# Nanobody variants against 7,8-dihydroneopterin aldolase

The target is 7,8-dihydroneopterin aldolase from Alteromonadaceae.

Target sequence: MQQIFIEGLSVPTLIGVYDWERTQQTILIMDLLIDADLTQAMTSDDVNHTIDYAAVAECVKEIGAATSFELLEALSKAIVDALCARFPVQKLVLKIEKPGILPDAQKVGIQITHEVRA

Starting nanobody, numbered sequentially along its chain: QGQLVESGGGLVQPGGSLRLSCADAGDGFSKDTNAWYRQAPGKERELVARIFVPGATVYADFVKGRFTISRDNAKSTLYLQMNSLKPEDTAMYYCARLPVLSPSLEYWGQGTRVTVSA

Computed backbone of the complex, before any changes:
């Protein structure tokens, strides 16, 4: 069992409940940790035998671009569902950070852990 | 743009077997995730099986052990081998193509009917 990670992915999306949030995109920062069986790719050196992390990043960014959720929870579910439907993910940890929104906090966010049974 | 055409459905007695096929007239079939879904009358569509680009497969709990998803990339054809069929397997079966780079472009065939009755 191997892990792929993407850290600090910038995802523009229309997100939040405040009026000013509904009129412009916010750039969210996302971290992904993906458990998968990559043993075939380790031998074959073939991108078709692994989870292509560039494809994962593009999928996440397309979800952000195509949606206008109010809640991070709804956005995270959409991202988790899309990734698990398209890549052979066994476990996914998704962290979404929304910088600068709360005056007394550096950032707010959520972290979702999703496991897919074999 | 490809069009998915399912075939191989029909009437079969309990305990019997069917092999469903799904052909894609378009190119690039082997570079996406493919799936079979089913929908019984009055019920929501549900996942039956998925096959990912690296070849990994996932099955719904209710069909594991009885059905086998496979793909022939040379023929751009997806298959579902169904054994030990039960009356509760009666449904319309749909082939799906889930693009890994453009999740908003997911599309489906028209379906093929499977009826399992004495």
């Amino acid at each position: 069992m191997q892990q792929i990670f993407i850290e600090g992915l910038s995802v523009p999306t229309l997100i939040g409940v405040y009026d000013w949030e509904r009129t412009q995109q916010t750039i969210l920062i996302m971290d992904l940790l993906i458990d998968a069986d990559l043993t075939q790719a380790m031998t074959s050196d073939d991108v078709n035998h692994t989870i292509d992390y560039a494809a994962v990043a593009e999928c996440v960014k397309e979800i952000g671009a195509a949606t206008s959720f109010e809640l991070l929870e709804a956005l995270s579910k959409a991202i988790v569902d899309a990734l698990c439907a398209r890549f052979p993910v066994q476990k996914l940890v998704l962290k979404i950070e929304k910088p600068g929104i709360l005056p007394d906090a550096q950032k707010v966010g959520i972290q979702i852990t999703h496991e897919v049974r074999a | 743009q490809g069009q998915l055409v399912e075939s191989g459905g029909g009437l079969v007695q309990p305990g019997g077997s069917l092999r469903l096929s799904c052909a894609d007239a378009g190119d690039g079939f082997s570079k996406d995730t493919n799936a079979w879904y089913r929908q019984a009358p009055g019920k929501e569509r549900e996942l039956v099986a998925r096959i990912f680009v690296p070849g990994a497969t996932v099955y719904a709990d209710f069909v594991k052990g009885r059905f086998t998803i496979s793909r022939d990339n040379a023929k751009s054809t997806l298959y579902l081998q169904m054994n030990s069929l039960k009356p509760e397997d009666t449904a319309m079966y749909y082939c799906a193509r889930l693009p890994v780079l453009s999740p908003s472009l997911e599309y489906w065939g028209q379906g093929t009917r499977v009826t399992v009755s004495a």

All structures and binding outcomes here come from computation rather than measurement.

## CDR3 and the target helices

How does R50N+S104F compare with the parent sequence, meaning the best design so far? Binder R50 rests on target A85 and hydrogen-bonds to its backbone, while binder S104 hydrogen-bonds to target E62. The variant is predicted to bind about as well and is not kept.

N50 has no steady contact, but F104 lies against target I63, A66 and T67. Binder L101 gains contact with target E58 and binder L105 a backbone hydrogen bond to target R86, while binder P54 leaves target P88 and binder E106 loses its salt bridge to target R86. Gains and losses may simply cancel.

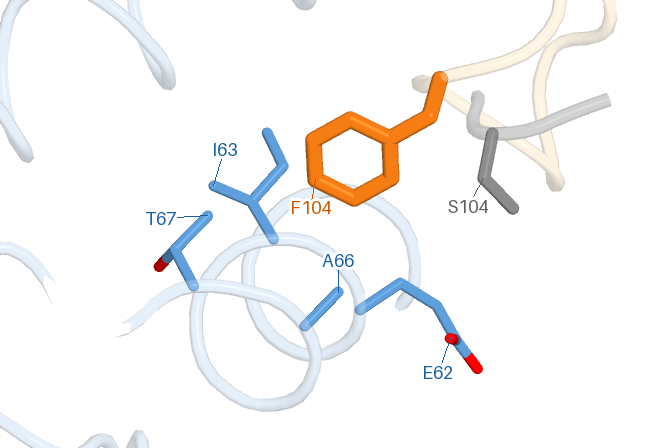
S104F is shown near target E62, I63, A66 and T67, with the old side chain gray, the new one orange and target residues blue. Here and below, any dashes link polar atoms that lie close in one sampled model; the discussion ignores those that don't recur across predictions.

Does P99W+S104K improve recognition of the target? Binder P99 makes a backbone hydrogen bond to target R86, and S104 bonds to target E62. No, predicted recognition worsens, and the parent sequence stays.

The variant has no reliably modelled position on the target. Losing proline may loosen CDR3, or either larger side chain may fit poorly.

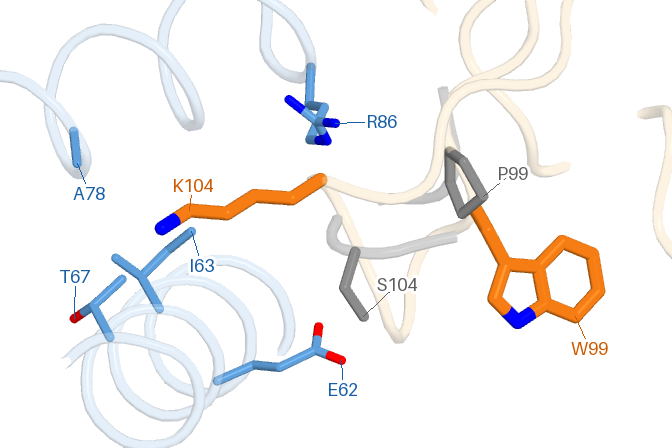
P99W+S104K is laid onto the parent pose beside target E62, I63, T67, A78 and R86.

Does L101R+P103V give the target a stronger partner? Binder L101 touches target A55, while P103 sits against target C59, E62, I63 and R86, with a backbone hydrogen bond to the last. Yes, the prediction is a stronger partner, and it becomes the parent sequence.

R101 still touches target A55 and adds salt bridges to target D52 and E58. V103 keeps proline's neighbours, but its backbone bond goes to target E62, and binder S102 gains hydrogen bonds to target E62 and R86. A positive charge between two acidic residues plausibly helps, although this pair does not isolate it.

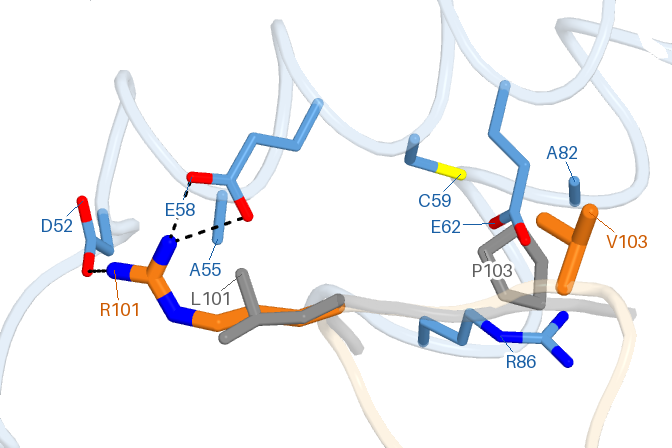
L101R+P103V is shown with target D52, A55, E58, C59, E62, A82 and R86.

Would S104H, which replaces the hydroxyl bonded to target E62, make binding weaker or stronger? Much weaker, by prediction, so serine stays.

No dependable complex emerges. Histidine may sit badly beside target E62, but size alone is a doubtful explanation, since phenylalanine is tolerated here alongside R50N.

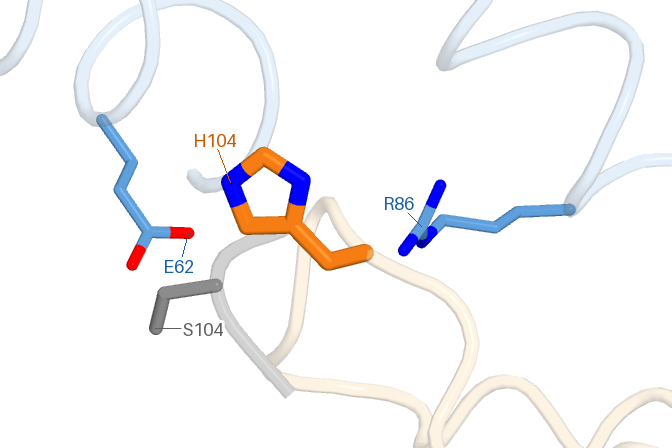
S104H is overlaid on the parent pose near target E62 and R86.

## CDR2 and the target surface around P88

What does R50F+F52M do to affinity? Binder R50 leans on target A85, and F52 lies across target R86, F87 and P88. The pair sharply reduces predicted affinity and is set aside.

The variant's placement is too uncertain to read contacts from. Flexible methionine may be a poor substitute for a flat ring, though R50F could also be responsible.

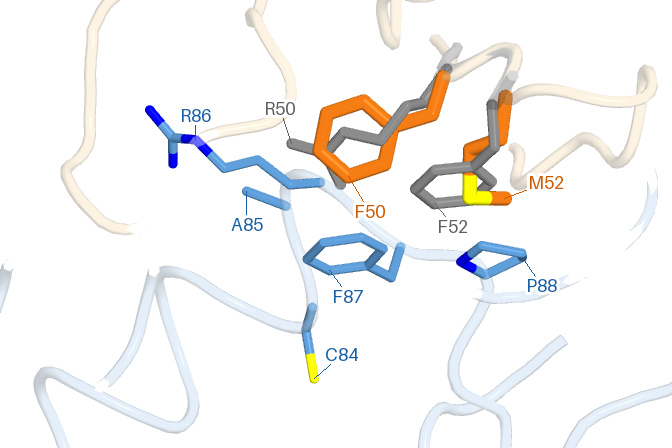
R50F+F52M is placed on the parent pose with target C84, A85, R86, F87 and P88.

Does the more conservative F52Y+V103I bind more tightly or more loosely? Binder F52 covers target R86 to P88, and V103 contacts target C59, E62, I63 and R86. It is expected to bind far more loosely, and neither replacement is kept.

Only a hydroxyl and one carbon are added, yet no convincing binding arrangement remains. At least one of these sites may have little spare room.

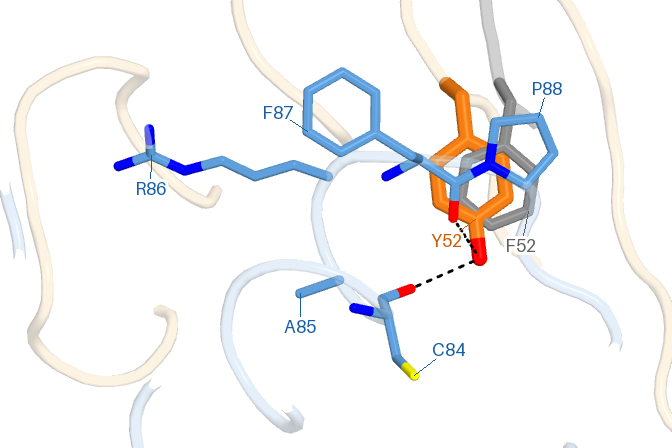
F52Y is shown beside target C84, A85, R86, F87 and P88.

How does V53E+Y59I fare against the parent sequence? Binder V53 touches target N48, whereas binder Y59 has no steady target contact. The variant is predicted to underperform badly and is dropped.

Its bound structure is unresolved. Glutamate may bring an unwelcome charge next to target N48, or the tyrosine may support CDR2 from within the nanobody.

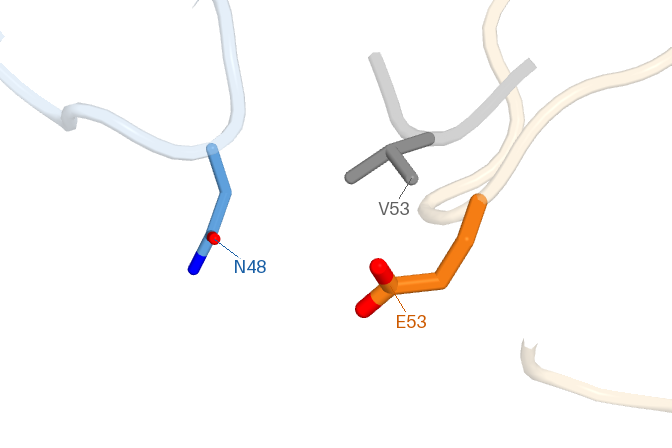
V53E is shown next to target N48.

Is recognition improved by F52S+P54V? Binder F52 spans target R86 to P88, and P54 rests against target H49 and P88. No, computed recognition is far worse, and the parent sequence stands.

The variant cannot be placed with confidence. Serine gives up the ring's broad packing surface, and losing proline may relax the CDR2 turn; either could matter.

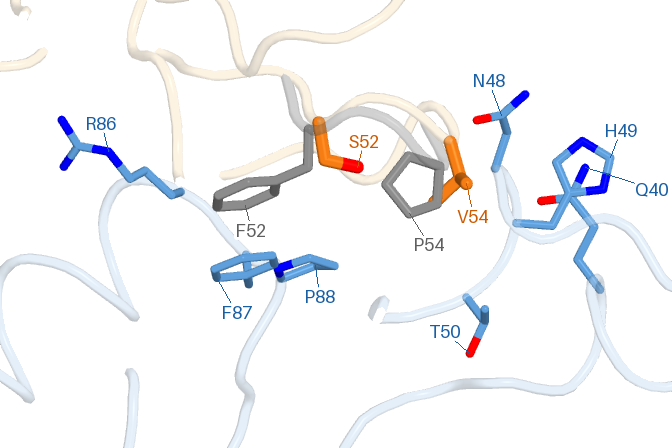
F52S+P54V is laid onto the parent pose among target Q40, N48, H49, T50, R86, F87 and P88.

## The salt bridges and the CDR2 turn

Is R50Y+R101K a stronger partner for the target? Binder R50 touches target A85, while R101 bridges target D52 and E58 and lies on target A55. No, it is modelled as a much weaker one, so both arginines stay.

There is no trustworthy complex to inspect. Lysine keeps the charge but may not span two carboxylates as arginine's broad tip does, and the ring at binder position 50 is another suspect.

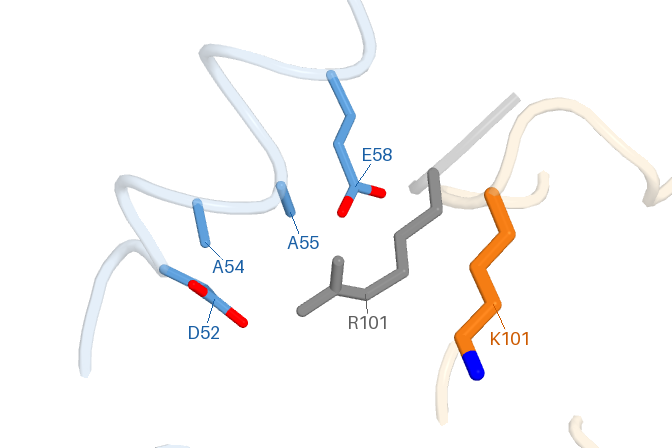
R101K is overlaid on the parent pose with target D52, A54, A55 and E58.

Would P54R+E106Q weaken or strengthen binding? Binder P54 meets target H49 and P88, and E106 forms a salt bridge with target R86. The pair greatly weakens predicted binding and is not carried forward.

No clear binding geometry results. Arginine may crowd the turn, and glutamine removes a charge pairing, though R50N+S104F loses that same bridge without an overall cost.

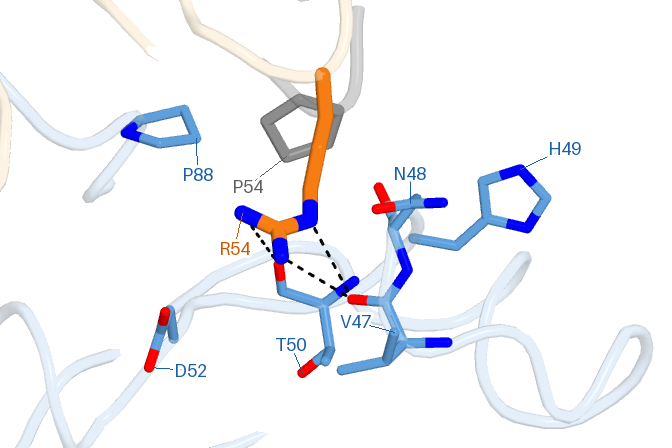
P54R is shown with target V47, N48, H49, T50, D52 and P88.

What happens to affinity with P54N+S102R? Binder P54 again starts against target H49 and P88, while S102 hydrogen-bonds to target E62 and, through its backbone, to target R86. Predicted affinity rises, and this variant becomes the parent sequence.

N54 keeps both of proline's contacts, and R102 makes a backbone hydrogen bond to target E62. Binder V103 gains a backbone bond to target R86 but leaves target I63, and binder S104 loses its bond to target E62. These exchanges do not clearly explain the gain, although extra positive charge near the target's acidic helix may help.

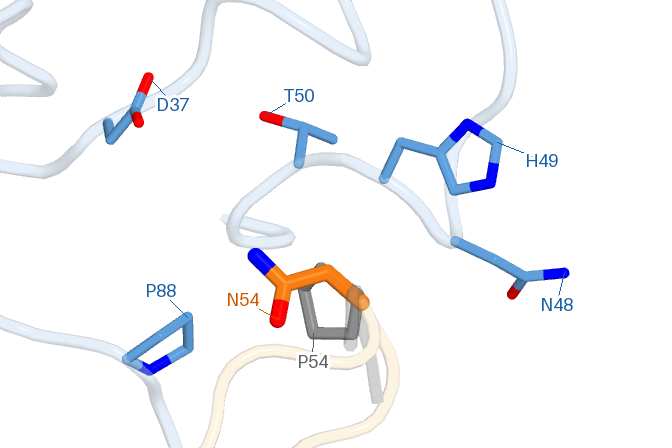
P54N is shown among target D37, N48, H49, T50 and P88.

## The contacts around target R86

Does F52I+P99A hold the target more tightly or more loosely? Binder F52 lies over target R86 to P88, and the backbone of P99 bonds to target R86. Far more loosely, according to the prediction, so it is set aside.

The modelling finds no settled fit. Branched isoleucine may not reproduce the ring's packing, and alanine, while capable of the same backbone bond, may hold CDR3 less firmly in shape.

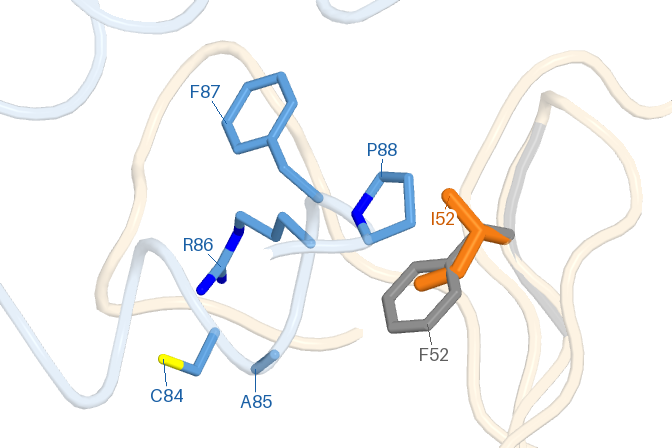
F52I is placed on the parent pose beside target C84, A85, R86, F87 and P88.

How does R50M+V100F affect this binder? R50 touches target A85 and bonds to its backbone, while V100 nestles against target R86 and F87. The variant is expected to fall far short of the parent sequence, which stays.

Its contacts cannot be assigned reliably. Methionine cannot donate arginine's hydrogen bond, but R50N+S104F manages without it, so crowding by F100 is also plausible.

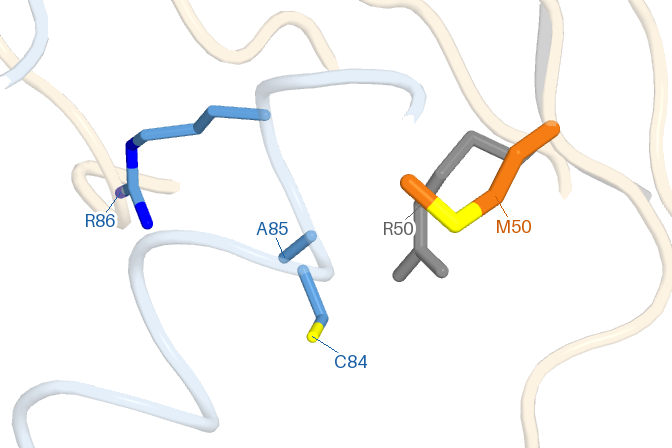
R50M is laid onto the parent pose with target C84, A85 and R86.

## The CDR3 tip beside target E62

Does V103P, which restores the starting residue, improve recognition? Binder V103 touches target C59, E62 and R86, with backbone hydrogen bonds to the latter two. Yes, predicted recognition improves, and proline joins the parent sequence.

P103 touches those three residues and target I63 too, keeping only the backbone bond to target R86. Binder S104 regains its bond to target E62, while binder N54 leaves target P88. Proline's ring probably fills this site and steadies the loop. That hints that R101 drives the gain from L101R+P103V, although the surrounding sequence now differs.

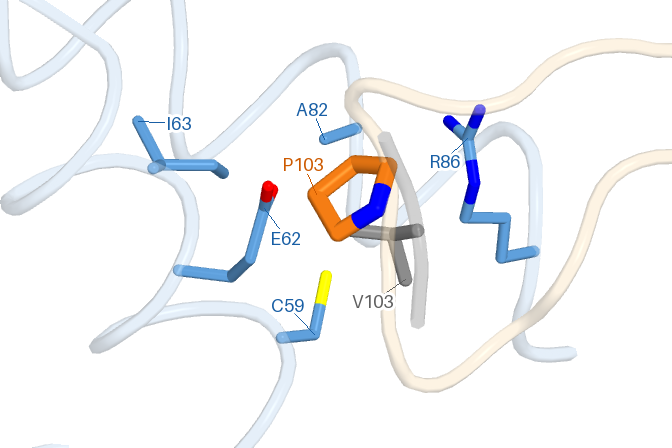
V103P is shown with target C59, E62, I63, A82 and R86.

Does R50W+P103E offer the target a stronger partner? Binder R50 bonds to the backbone of target A85, and P103 sits among target C59, E62, I63 and R86. No, the computed partner is much weaker and is discarded.

No credible docking is obtained. Glutamate would bring negative charge to a partly hydrophobic site beside target E62, and tryptophan may be too bulky near target A85.

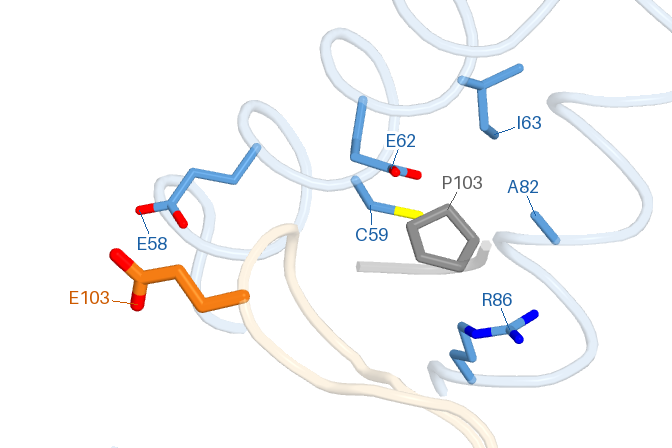
P103E is overlaid on the parent pose among target E58, C59, E62, I63, A82 and R86.

Would binding be weaker or stronger with S104T? Binder S104 hydrogen-bonds to target E62 through both side chain and backbone. Probably neither: the predictions are roughly equal, and serine stays.

T104 retains a hydrogen bond to target E62, though not the backbone one. Its hydroxyl seems to do much the same job as serine's.

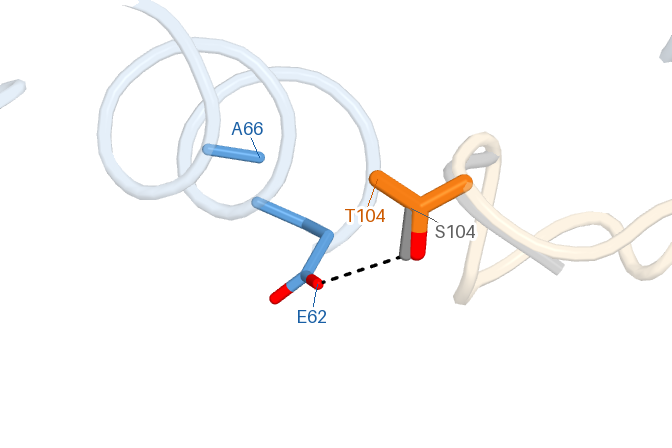
S104T is shown beside target E62 and A66.

## The whole interface

The best design overall carries P54N+L101R+S102R. It is predicted to bind far better than the start, with moderate confidence in the modelled interface.

Final sequence: QGQLVESGGGLVQPGGSLRLSCADAGDGFSKDTNAWYRQAPGKERELVARIFVNGATVYADFVKGRFTISRDNAKSTLYLQMNSLKPEDTAMYYCARLPVRRPSLEYWGQGTRVTVSA

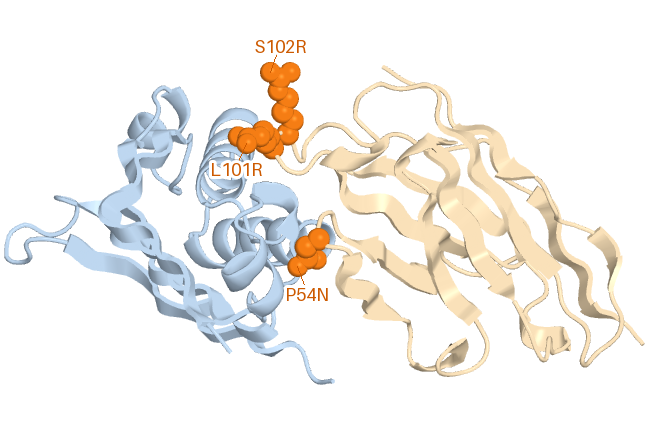
The final complex shows the target in pale blue, the binder in pale orange and the P54N+L101R+S102R side chains as orange spheres.

What does this target want from a binder? The predictions favor surrounding target R86: binder T33, F52, L98, V100 and P103 pack against it, the backbones of P99 and P103 hydrogen-bond to it, and E106 supplies an opposite charge. On the target's acidic side, they favor binder arginine at 101 to reach target D52 and E58, proline at 103 against target C59 and I63, and a small hydroxyl side chain at 104 for target E62. Binder N54 and R102 are favored as a pair, with their separate contributions unknown.

The predictions argue most directly against histidine at binder position 104. They also favor keeping binder F52 and P99, and avoiding aromatic rings at 50 and 100, negative charge at 53 and 103, and arginine at 54. Those cautions are less certain, because each comes from variants that carry a second replacement.